Designing a Minibinder Against Cas6: Reading an Interface One Mutant at a Time

The target is Cas6, a CRISPR-associated endoribonuclease from Selenomonadaceae; the chain shown may be one domain of it. Enzymes of this family cut long CRISPR transcripts into the short guide RNAs used in bacterial defence.

Target sequence: MADTAFTAEQAPHGAELTCLTPTSFKRDGRYAIFPESRLIVQSLLQRWNAFCPEIPLEEEDLASKLADHAPIVRYDLHTASFSLERQRITGFRGRFALHFGGTDSMRRILALLASFAPFAGIGIKTALGMGAVTSALQYRTSSIGE

The binder is a minibinder of 77 residues, three helices in a single chain.

Starting binder sequence: MKDDDEKRRRKRRKFEKILDKALEKLRKQAREEKQTYGERYSARYETRREIFIKAFRKADKKALKAAMKAAWRELKQ

Structure prediction before any mutation:
């Protein structure tokens, strides 16, 4: 069985995230109205370490290293506001896609963080309902049929 | 006598399998919870955390920590 002999699981090559509620980040005192890979990865790492202190992801410059290998390559986003009792926060909603580069191990860590996102949310005020996301991993399709 | 490079490849494959298993467990858990914590406003941080943690047993967490350390080592190279 040739496919069984080739049993290593393929690392995902990307993920599509859908922001179901307004999503934002606070950077240098300002609210971001666009996603950035660094902000997304930073948020996920921070949440991961809070959810799972037994399995910390605390290496220096890890967010930057992972983000450099997870660029946003497609998006269909619009501005969206989230209303609090005394303020409105403007952010974004819609879909965007991350491409995972680097080694197979790096792609697996990025996929793990992307799969974690629906549990944790991304960005600010996730406890209040901002940054609710779904994620779908993307695998390379076989090119044999081409 | 085994080649040191072959030992390293075997270790890498072992850790990659652990990462893949963790990924599969999270995907299964997200499907069961319908992935929409925002629709579940009553699902507070502690509830979402417990749902996430249920994907992993104590032994799984130990293995995952080792696999992530190995992957971090690769990132530094």
């Amino acid at each position: 069985m040739a496919d069984t002999a080739f049993t290593a699981e393929q690392a995902p090559h990307g993920a599509e995230l859908t922001c179901l509620t307004p999503t934002s980040f606070k950077r240098d005192g300002r609210y971001a109205i666009f996603p950035e890979s660094r902000l997304i990865v930073q948020s996920l790492l921070q949440r991961w370490n809070a959810f799972c202190p037994e399995i910390p992801l605390e290496e220096e410059d890890l967010a930057s290293k992972l983000a450099d290998h997870a660029p946003i390559v497609r998006y269909d986003l619009h501005t969206a506001s989230f209303s609090l009792e005394r303020q409105r926060i403007t952010g974004f909603r819609g879909r965007f896609a991350l491409h995972f580069g680097g080694t197979d191990s790096m792609r697996r860590i990025l996929a793990l963080l992307a799969s974690f996102a629906p549990f944790a949310g991304i960005g600010i005020k996730t406890a209040l309902g901002m940054g609710a996301v779904t994620s779908a991993l993307q695998y390379r399709t076989s090119s044999i049929g081409e | 006598m085994k080649d040191d490079d072959e030992k390293r490849r075997r270790k890498r494959r072992k850790f990659e399998k652990i990462l893949d298993k963790a990924l599969e467990k999270l995907r299964k858990q997200a499907r069961e919870e319908k992935q929409t914590y925002g629709e579940r406003y009553s699902a507070r941080y502690e509830t979402r955390r417990e749902i996430f943690i249920k994907a992993f047993r104590k032994a799984d967490k130990k293995a995952l920590k080792a696999a992530m350390k190995a992957a971090w080592r690769e990132l530094k190279q």

All structures and binding outcomes in these notes come from computation; none has been measured.

The site on the target is mostly helical and largely greasy. Trp48, Phe51, Leu112, Phe116 and Phe119 offer broad nonpolar surface, while Arg108, Asp104, Glu54 and Glu59 add charge around it. In the starting design, binder helix 1 lies along the target's Arg108, Leu112 and Leu137, helix 2 covers Phe51 and Phe119, and helix 3 runs past Trp48, Ile55 and Leu57. Each mutant below carries three replacements made on the current lead, and it becomes the new lead only if it is predicted to bind better.

Mutant 1. The replacements are Q29A, Y37I and Y41L. Binder Gln29, in helix 1, has no steady contact with the target. Tyr37, in the loop after it, lies against the target's Pro118, Gly121 and Ala132 and hydrogen-bonds to the backbone of Met130. Tyr41, in helix 2, only brushes Ala127. The mutant comes out far behind in the prediction, and the starting design remains the current lead. The model settles on no reliable placement, so there are no new contacts to read. One likely cost is the aromatic ring lost at position 37.

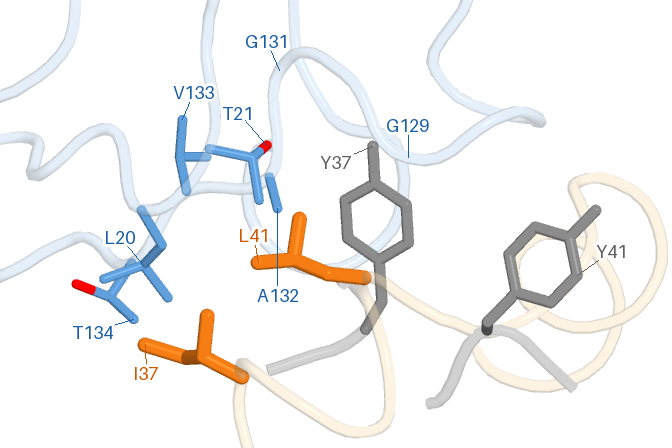
Close-up of Y37I and Y41L laid onto the earlier design's pose, near target residues Thr21, Gly129 and Ala132, with the old side chains gray, the new ones orange and the target's residues blue. In every panel, a dashed line is a polar contact in that particular model; the discussion ignores those that don't recur across predictions.

Mutant 2. Here D20W, R49E and K65Y go in together. Binder Asp20, in helix 1, forms a salt bridge with the target's Arg108. Arg49, in helix 2, rests on Phe51 and hydrogen-bonds to its backbone, and Lys65, in helix 3, lies against Ile55. Computed binding goes down sharply, and the lead is unchanged. The new side chains have no dependable position. Tryptophan carries no charge, so losing the ion pair with Arg108 is a plausible part of the cost.

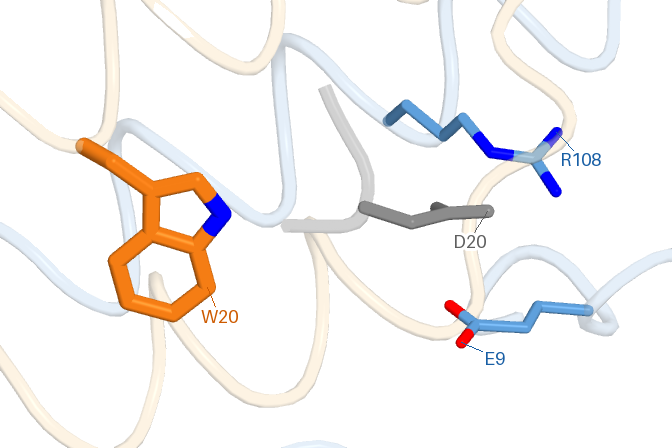
Close-up of D20W laid onto the earlier design's pose, with target residues Glu9 and Arg108.

Mutant 3. The replacements are Y41F, R48Q and K65R. Tyr41 makes only slight contact with the target's Ala127. Arg48, in helix 2, covers Phe51 and hydrogen-bonds to the backbone of Phe119, while Lys65 touches Ile55. Predicted affinity is much lower, and the starting design still leads. With no trustworthy pose, the new contacts are unknown. Glutamine is shorter than arginine and uncharged, so it may not replace what Arg48 does.

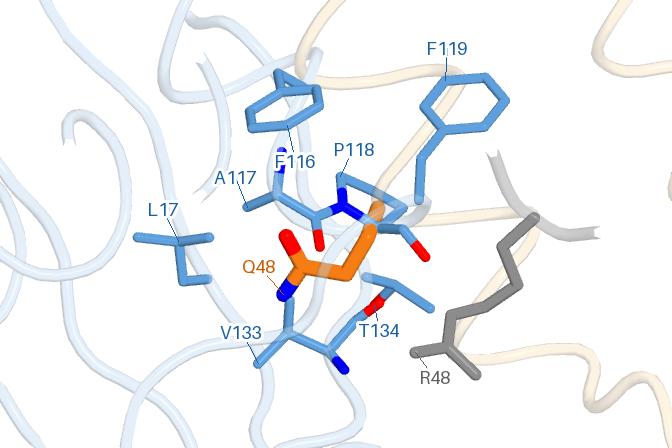
Close-up of R48Q laid onto the earlier design's pose, near target residues Phe116, Pro118 and Phe119.

Mutant 4. This one combines Q29I, Y37Q and E74T. Gln29 has no steady partner, Tyr37 has the loop contacts described above, and Glu74, near the end of helix 3, hydrogen-bonds to the target's Ser105. The three replacements together are predicted to weaken binding by a large margin, so the lead stays. No clear interface emerges from the model. Glutamine is polar but has no ring to set against Pro118, which may matter here.

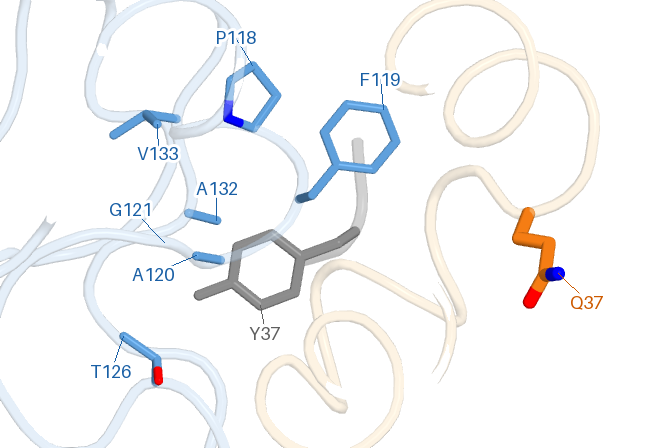
Close-up of Y37Q laid onto the earlier design's pose, near target residues Pro118, Gly121 and Ala132.

Mutant 5. The replacements are Y37S, S42G and K76Q. Tyr37 is again the loop residue beside Pro118, Ser42 in helix 2 has no steady contact, and Lys76 in helix 3 forms a salt bridge with the target's Glu59. The mutant comes out behind, plainly though not drastically, and is not carried forward. This time the pose can be read. Ser37 touches nothing steadily, Gly42 sits loosely near Thr126 and Gly129, and Gln76 only grazes Lys65. Binder Arg49 also loses its hydrogen bond to the backbone of Phe51. Losing a large aromatic side chain and an ion pair probably outweighs the few contacts gained elsewhere.

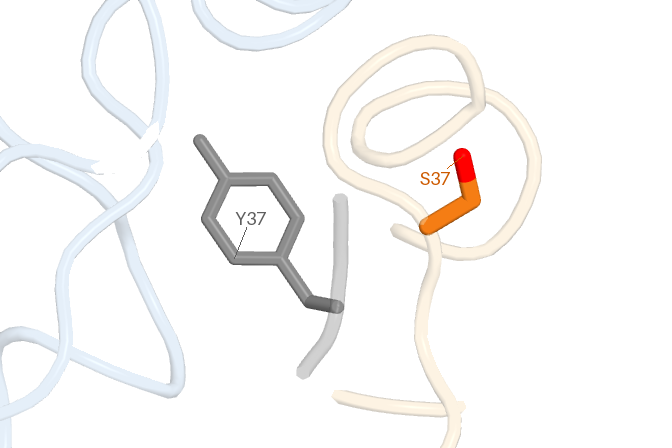
Close-up of Y37S, with the old binder laid onto the new pose and no target residue close enough to be drawn.

Mutant 6. R48Q returns, now with K61Y and L64V. Arg48 serves Phe51 and the backbone of Phe119, Lys61 lies on the target's Ile55, and Leu64 fits against Trp48 and Ile55. Computed binding drops a long way, leaving the lead in place. The model offers no firm pose. The loss of positive charge at both 48 and 61 may contribute, but the three effects cannot be separated.

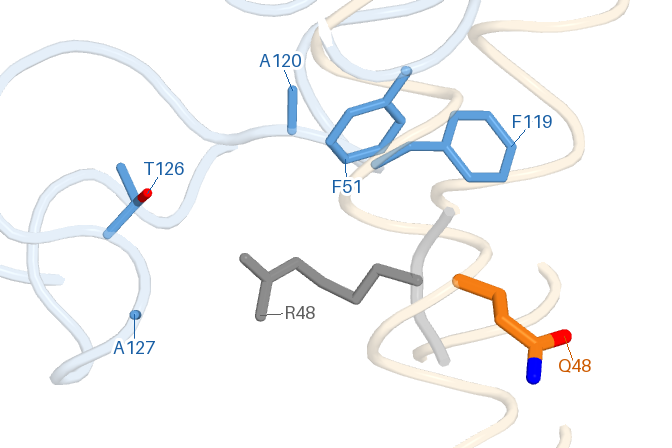
Close-up of R48Q laid onto the earlier design's pose, near target residues Phe51, Phe119 and Ala127.

Mutant 7. The replacements are E16A, Y37S and Y41P. Glu16, in helix 1, lies along the target's Arg108 but also close to Asp104, which has the same charge. Tyr37 and Tyr41 are as before. Predicted affinity is far lower, and the lead holds. No contacts can be assigned with confidence. Proline tends to break helices, so placing it within helix 2 is a likely source of trouble.

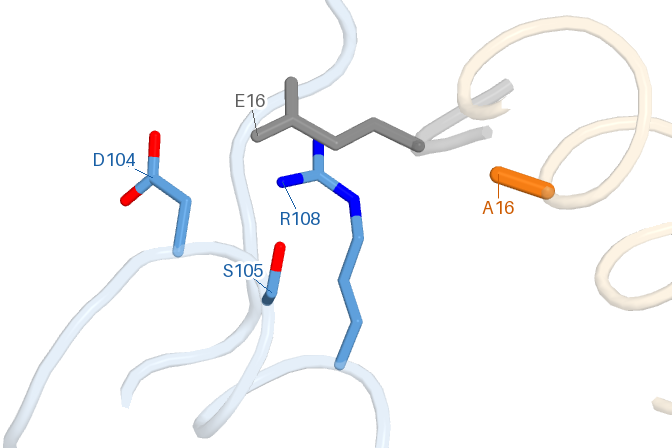
Close-up of E16A laid onto the earlier design's pose, with target residues Asp104, Ser105 and Arg108.

Mutant 8. A30G, I51F and K65N are made together. Ala30 lightly meets the target's Phe119, Ile51 rests on the same residue, and Lys65 lies on Ile55. The prediction puts this mutant far behind, and the starting design continues as lead. Its placement is unresolved. Phenylalanine is bulkier than isoleucine and may not fit as easily at position 51.

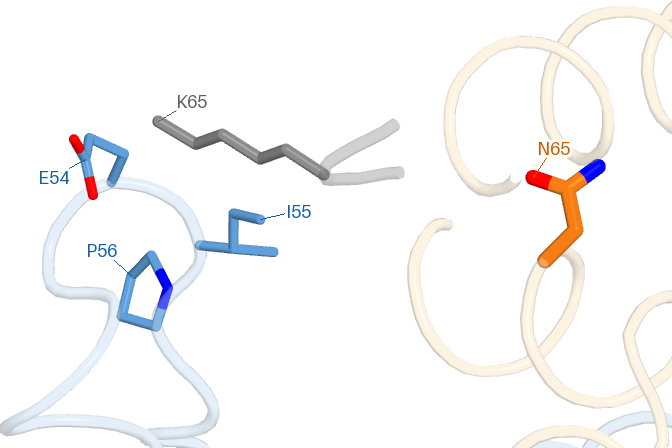
Close-up of K65N laid onto the earlier design's pose, with target residues Glu54, Ile55 and Pro56.

Mutant 9. The replacements are L23I, K61E and M68L. Leu23, in helix 1, nestles among the target's Ala111, Leu112 and Leu137. Lys61 touches Ile55, and Met68 covers Trp48 and Leu57. Computed binding goes down by a large amount, with no change of lead. The contacts cannot be read reliably. K61E reverses a charge close to the target's acidic Glu54, a reasonable suspect.

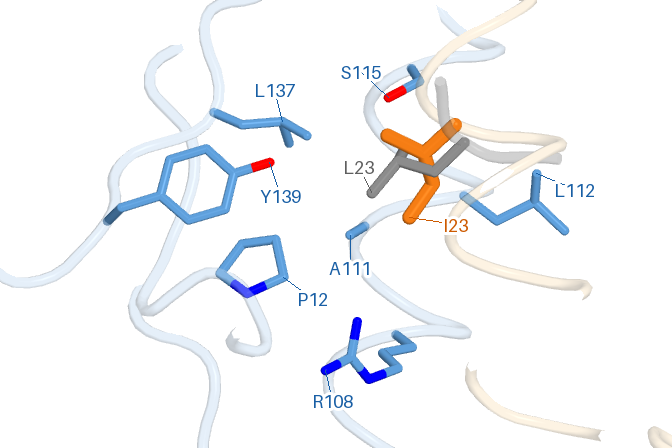
Close-up of L23I, near target residues Arg108, Ala111, Leu112 and Leu137.

Mutant 10. Here the set is Q29E, K65L and E74T. Gln29 has no steady contact, Lys65 lies on the target's Ile55, and Glu74 hydrogen-bonds to Ser105. The mutant is predicted to bind much more weakly, so it is set aside. Again the model commits to no pose. Threonine is shorter than glutamate and may fail to reach Ser105.

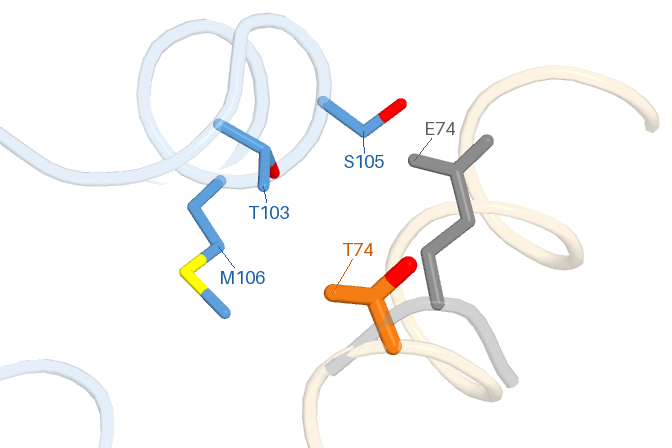
Close-up of E74T, with target residues Thr103, Ser105 and Met106.

Mutant 11. The replacements are Q35V, I53L and L64V. Gln35, late in helix 1, has no steady contact, Ile53 lightly touches the target's Phe51, and Leu64 fits against Trp48 and Ile55. The result is far behind the lead, which stays. There is no dependable interface to inspect. Valine is smaller than leucine and would bury less surface at position 64.

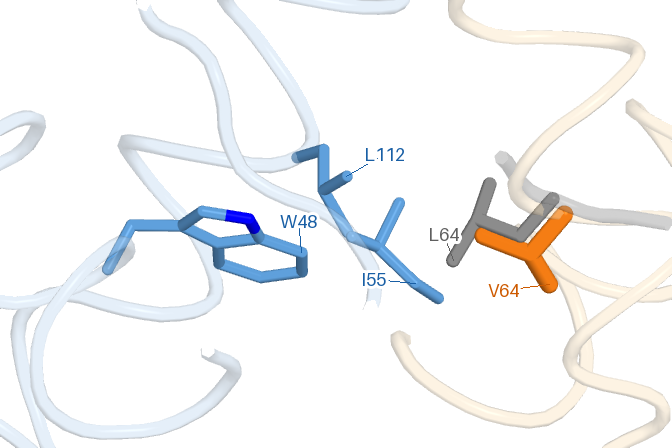
Close-up of L64V, with target residues Trp48, Ile55 and Leu112.

Mutant 12. All three replacements fall in helix 1: L23I, K28E and Q29A. Leu23 lies against the target's Ala111, Leu112 and Leu137, while Lys28 and Gln29 have no steady contact. This mutant is predicted to strengthen binding, and it becomes the current lead. Ile23 now meets Arg108, Ala111 and Leu112, and Ala29 touches Phe119. Glu28 still touches nothing, so the contacts do not explain its part. Nearby, Arg27 exchanges a hydrogen bond to Tyr139 for contact with Leu137. Small, nonpolar alanine probably suits the greasy surface of Phe119 better than glutamine, though the three effects are not isolated.

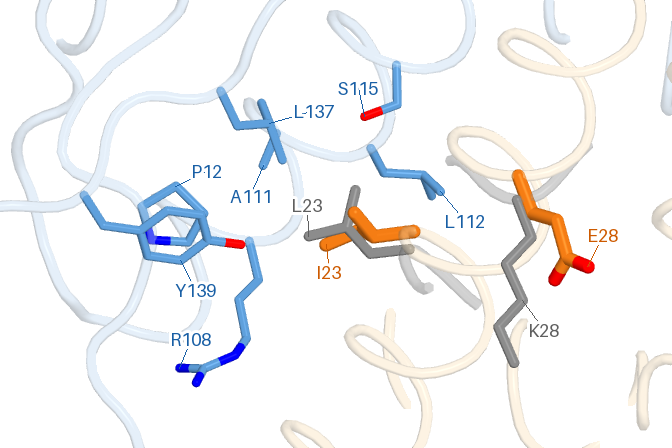
Close-up of L23I and K28E, near target residues Arg108, Ala111, Leu112 and Leu137.

Mutant 13. On the new lead, the replacements are R27Q, E33I and F56M. Arg27 lies on the target's Leu137, Glu33 in helix 1 just reaches Phe119, and Phe56 in helix 2 rests on Trp48. The mutant comes out ahead in the prediction and takes over as the current lead. Gln27 hydrogen-bonds to Ser115 while keeping Leu137, and Ile33 settles on Phe119. Met56 has only light contact with Trp48, Cys52 and Ile55. Exchanging a charged side chain for a greasy one beside Phe119 is a likely gain, but credit cannot be divided.

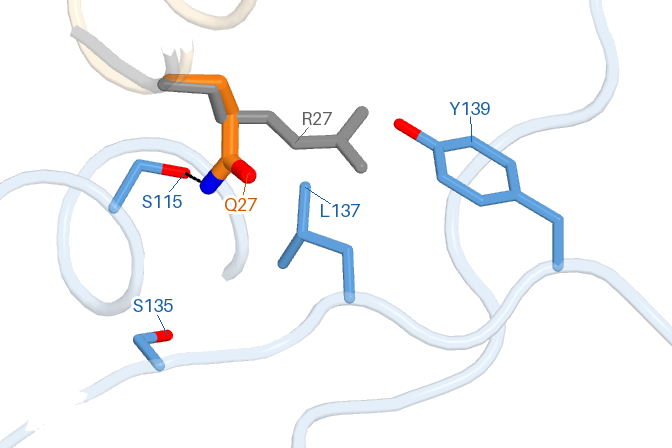
Close-up of R27Q, with target residues Ser115, Ser135, Leu137 and Tyr139.

Mutant 14. The replacements are E6L, E16A and L75A. Glu6 has no steady contact. Glu16 now forms a salt bridge with the target's Arg108, still near like-charged Asp104, and Leu75 in helix 3 covers Lys65 and Met106. Predicted affinity is essentially level, so the lead is kept. Ala16 still touches Arg108, Ala75 keeps only Met106, and Leu6 finds no partner. Removing Glu16 gives up an attraction and a repulsion at once, which may partly cancel.

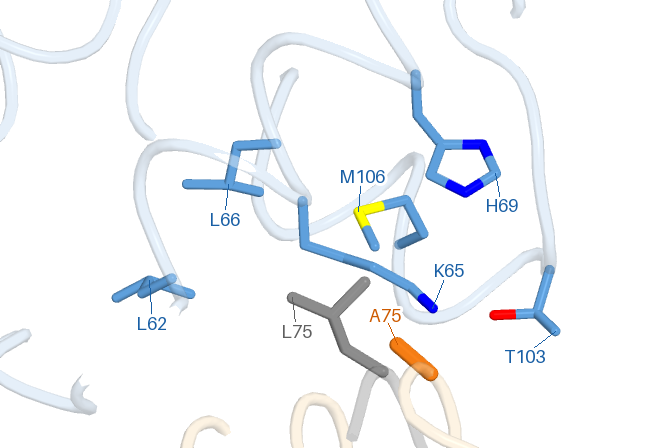
Close-up of L75A, near target residues Lys65, Leu66, His69 and Met106.

Mutant 15. Y45K, F52V and K61A are combined. Tyr45, in helix 2, covers the target's Phe51, Ala120, Thr126 and Ala127. Phe52 sits among Trp48, Phe51, Cys52, Phe116 and Phe119, and Lys61 forms a salt bridge with Glu54. Computed binding falls heavily, and the lead stands. The pose shifts: Lys45 and Ala61 have no steady contacts, and Val52 keeps only Phe51 and Phe119. Lost aromatic surface is the likeliest common thread, with the lost ion pair adding to it.

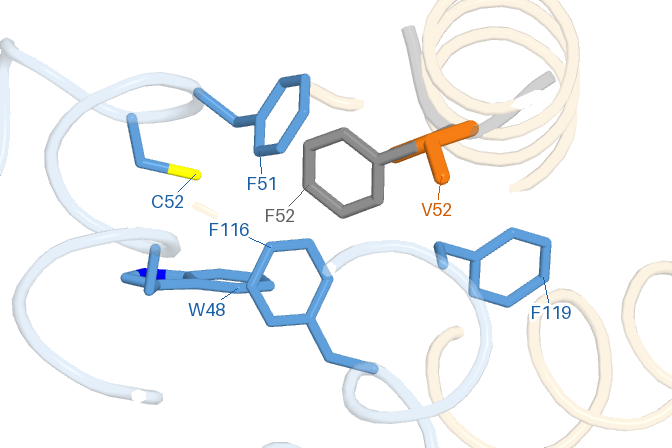
Close-up of F52V, with target residues Trp48, Phe51, Cys52, Phe116 and Phe119.

Mutant 16. The replacements are L19F, F52M and E74A. Leu19, in helix 1, lies on the target's Arg108 and Ile109, Phe52 fills the aromatic cluster just described, and Glu74 hydrogen-bonds to Thr103. The mutant is predicted to bind far more weakly, leaving the lead as it is. Yet Phe19 keeps its contacts and adds Leu112, and Met52 touches the same five residues as before. Only Ala74 loses its partner outright. The contacts alone do not account for so large a drop.

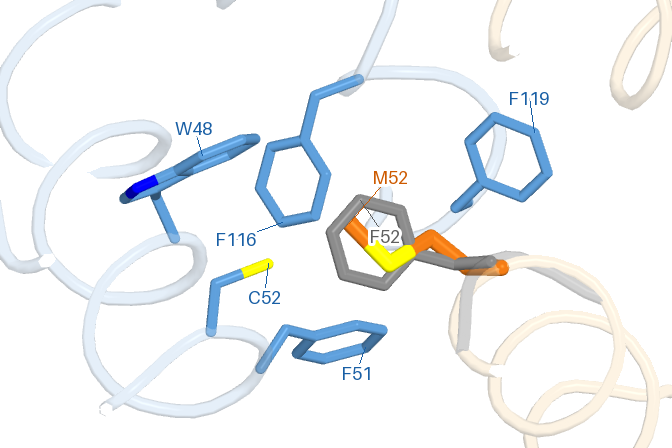
Close-up of F52M, with target residues Trp48, Phe51, Cys52, Phe116 and Phe119.

Mutant 17. The set is L19K, A29M and L75M. Leu19 lies on the target's Arg108 and Ile109, Ala29 on Phe119, and Leu75 on Lys65 and Met106. The prediction places it far behind, and the lead is retained. No stable pose is available. Lysine at 19 would bring positive charge towards Arg108, a probable penalty.

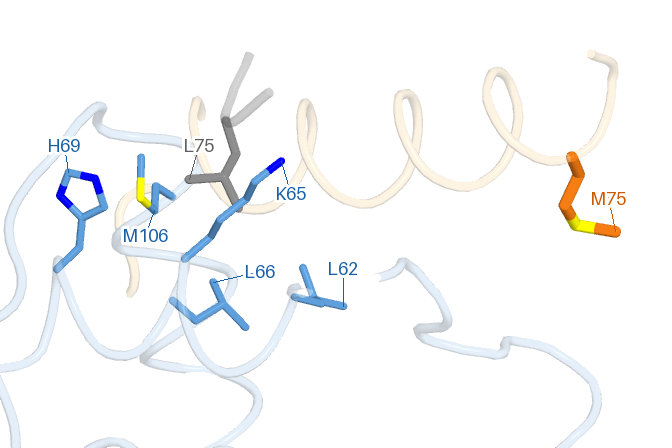
Close-up of L75M laid onto the earlier design's pose, near target residues Lys65, Leu66, His69 and Met106.

The overall best is mutant 13, which carries L23I, R27Q, K28E, Q29A, E33I and F56M relative to the start and is predicted to bind better than it.

Final binder sequence: MKDDDEKRRRKRRKFEKILDKAIEKLQEAAREIKQTYGERYSARYETRREIFIKAMRKADKKALKAAMKAAWRELKQ

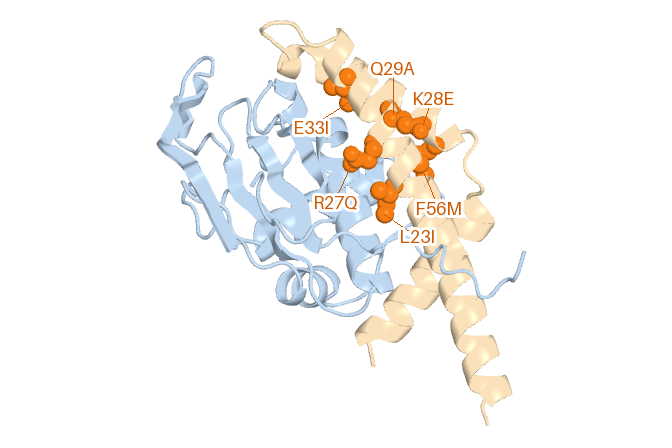
The whole final complex, with the target pale blue, the binder pale orange and the side chains that differ from the start as orange spheres.

What this target wants from a binder

The predictions favor a greasy face on helix 1. Ile23, Leu26, Ala29 and Ile33 meet the target's Leu112, Phe116 and Phe119, with Gln27 adding a hydrogen bond to Ser115. Position 23 accepts isoleucine in the best design, although the same replacement also appears in a failed set.

Near the target's Arg108, the binder does well to offer negative charge, above all from Asp20. Glu16 looks less essential, since one mutant without it holds level. Positive charge at position 19 is best avoided.

Helix 2 is favored with aromatic side chains at 45 and 52, set against the cluster around Phe51 and Phe116, and with Arg48 reaching the backbone of Pro118 and Phe119. The loop favors Tyr37: isoleucine, glutamine and serine all appear in mutants that fall behind.

On helix 3, Lys61 pairs with the target's Glu54, Leu64 and Lys65 cover Ile55, Met68 reaches Trp48, and Glu74 bonds to Thr103. Every replacement tried at these five positions belongs to a mutant predicted to be far weaker. Because replacements always came in threes, each of these lessons is a leaning rather than a proof.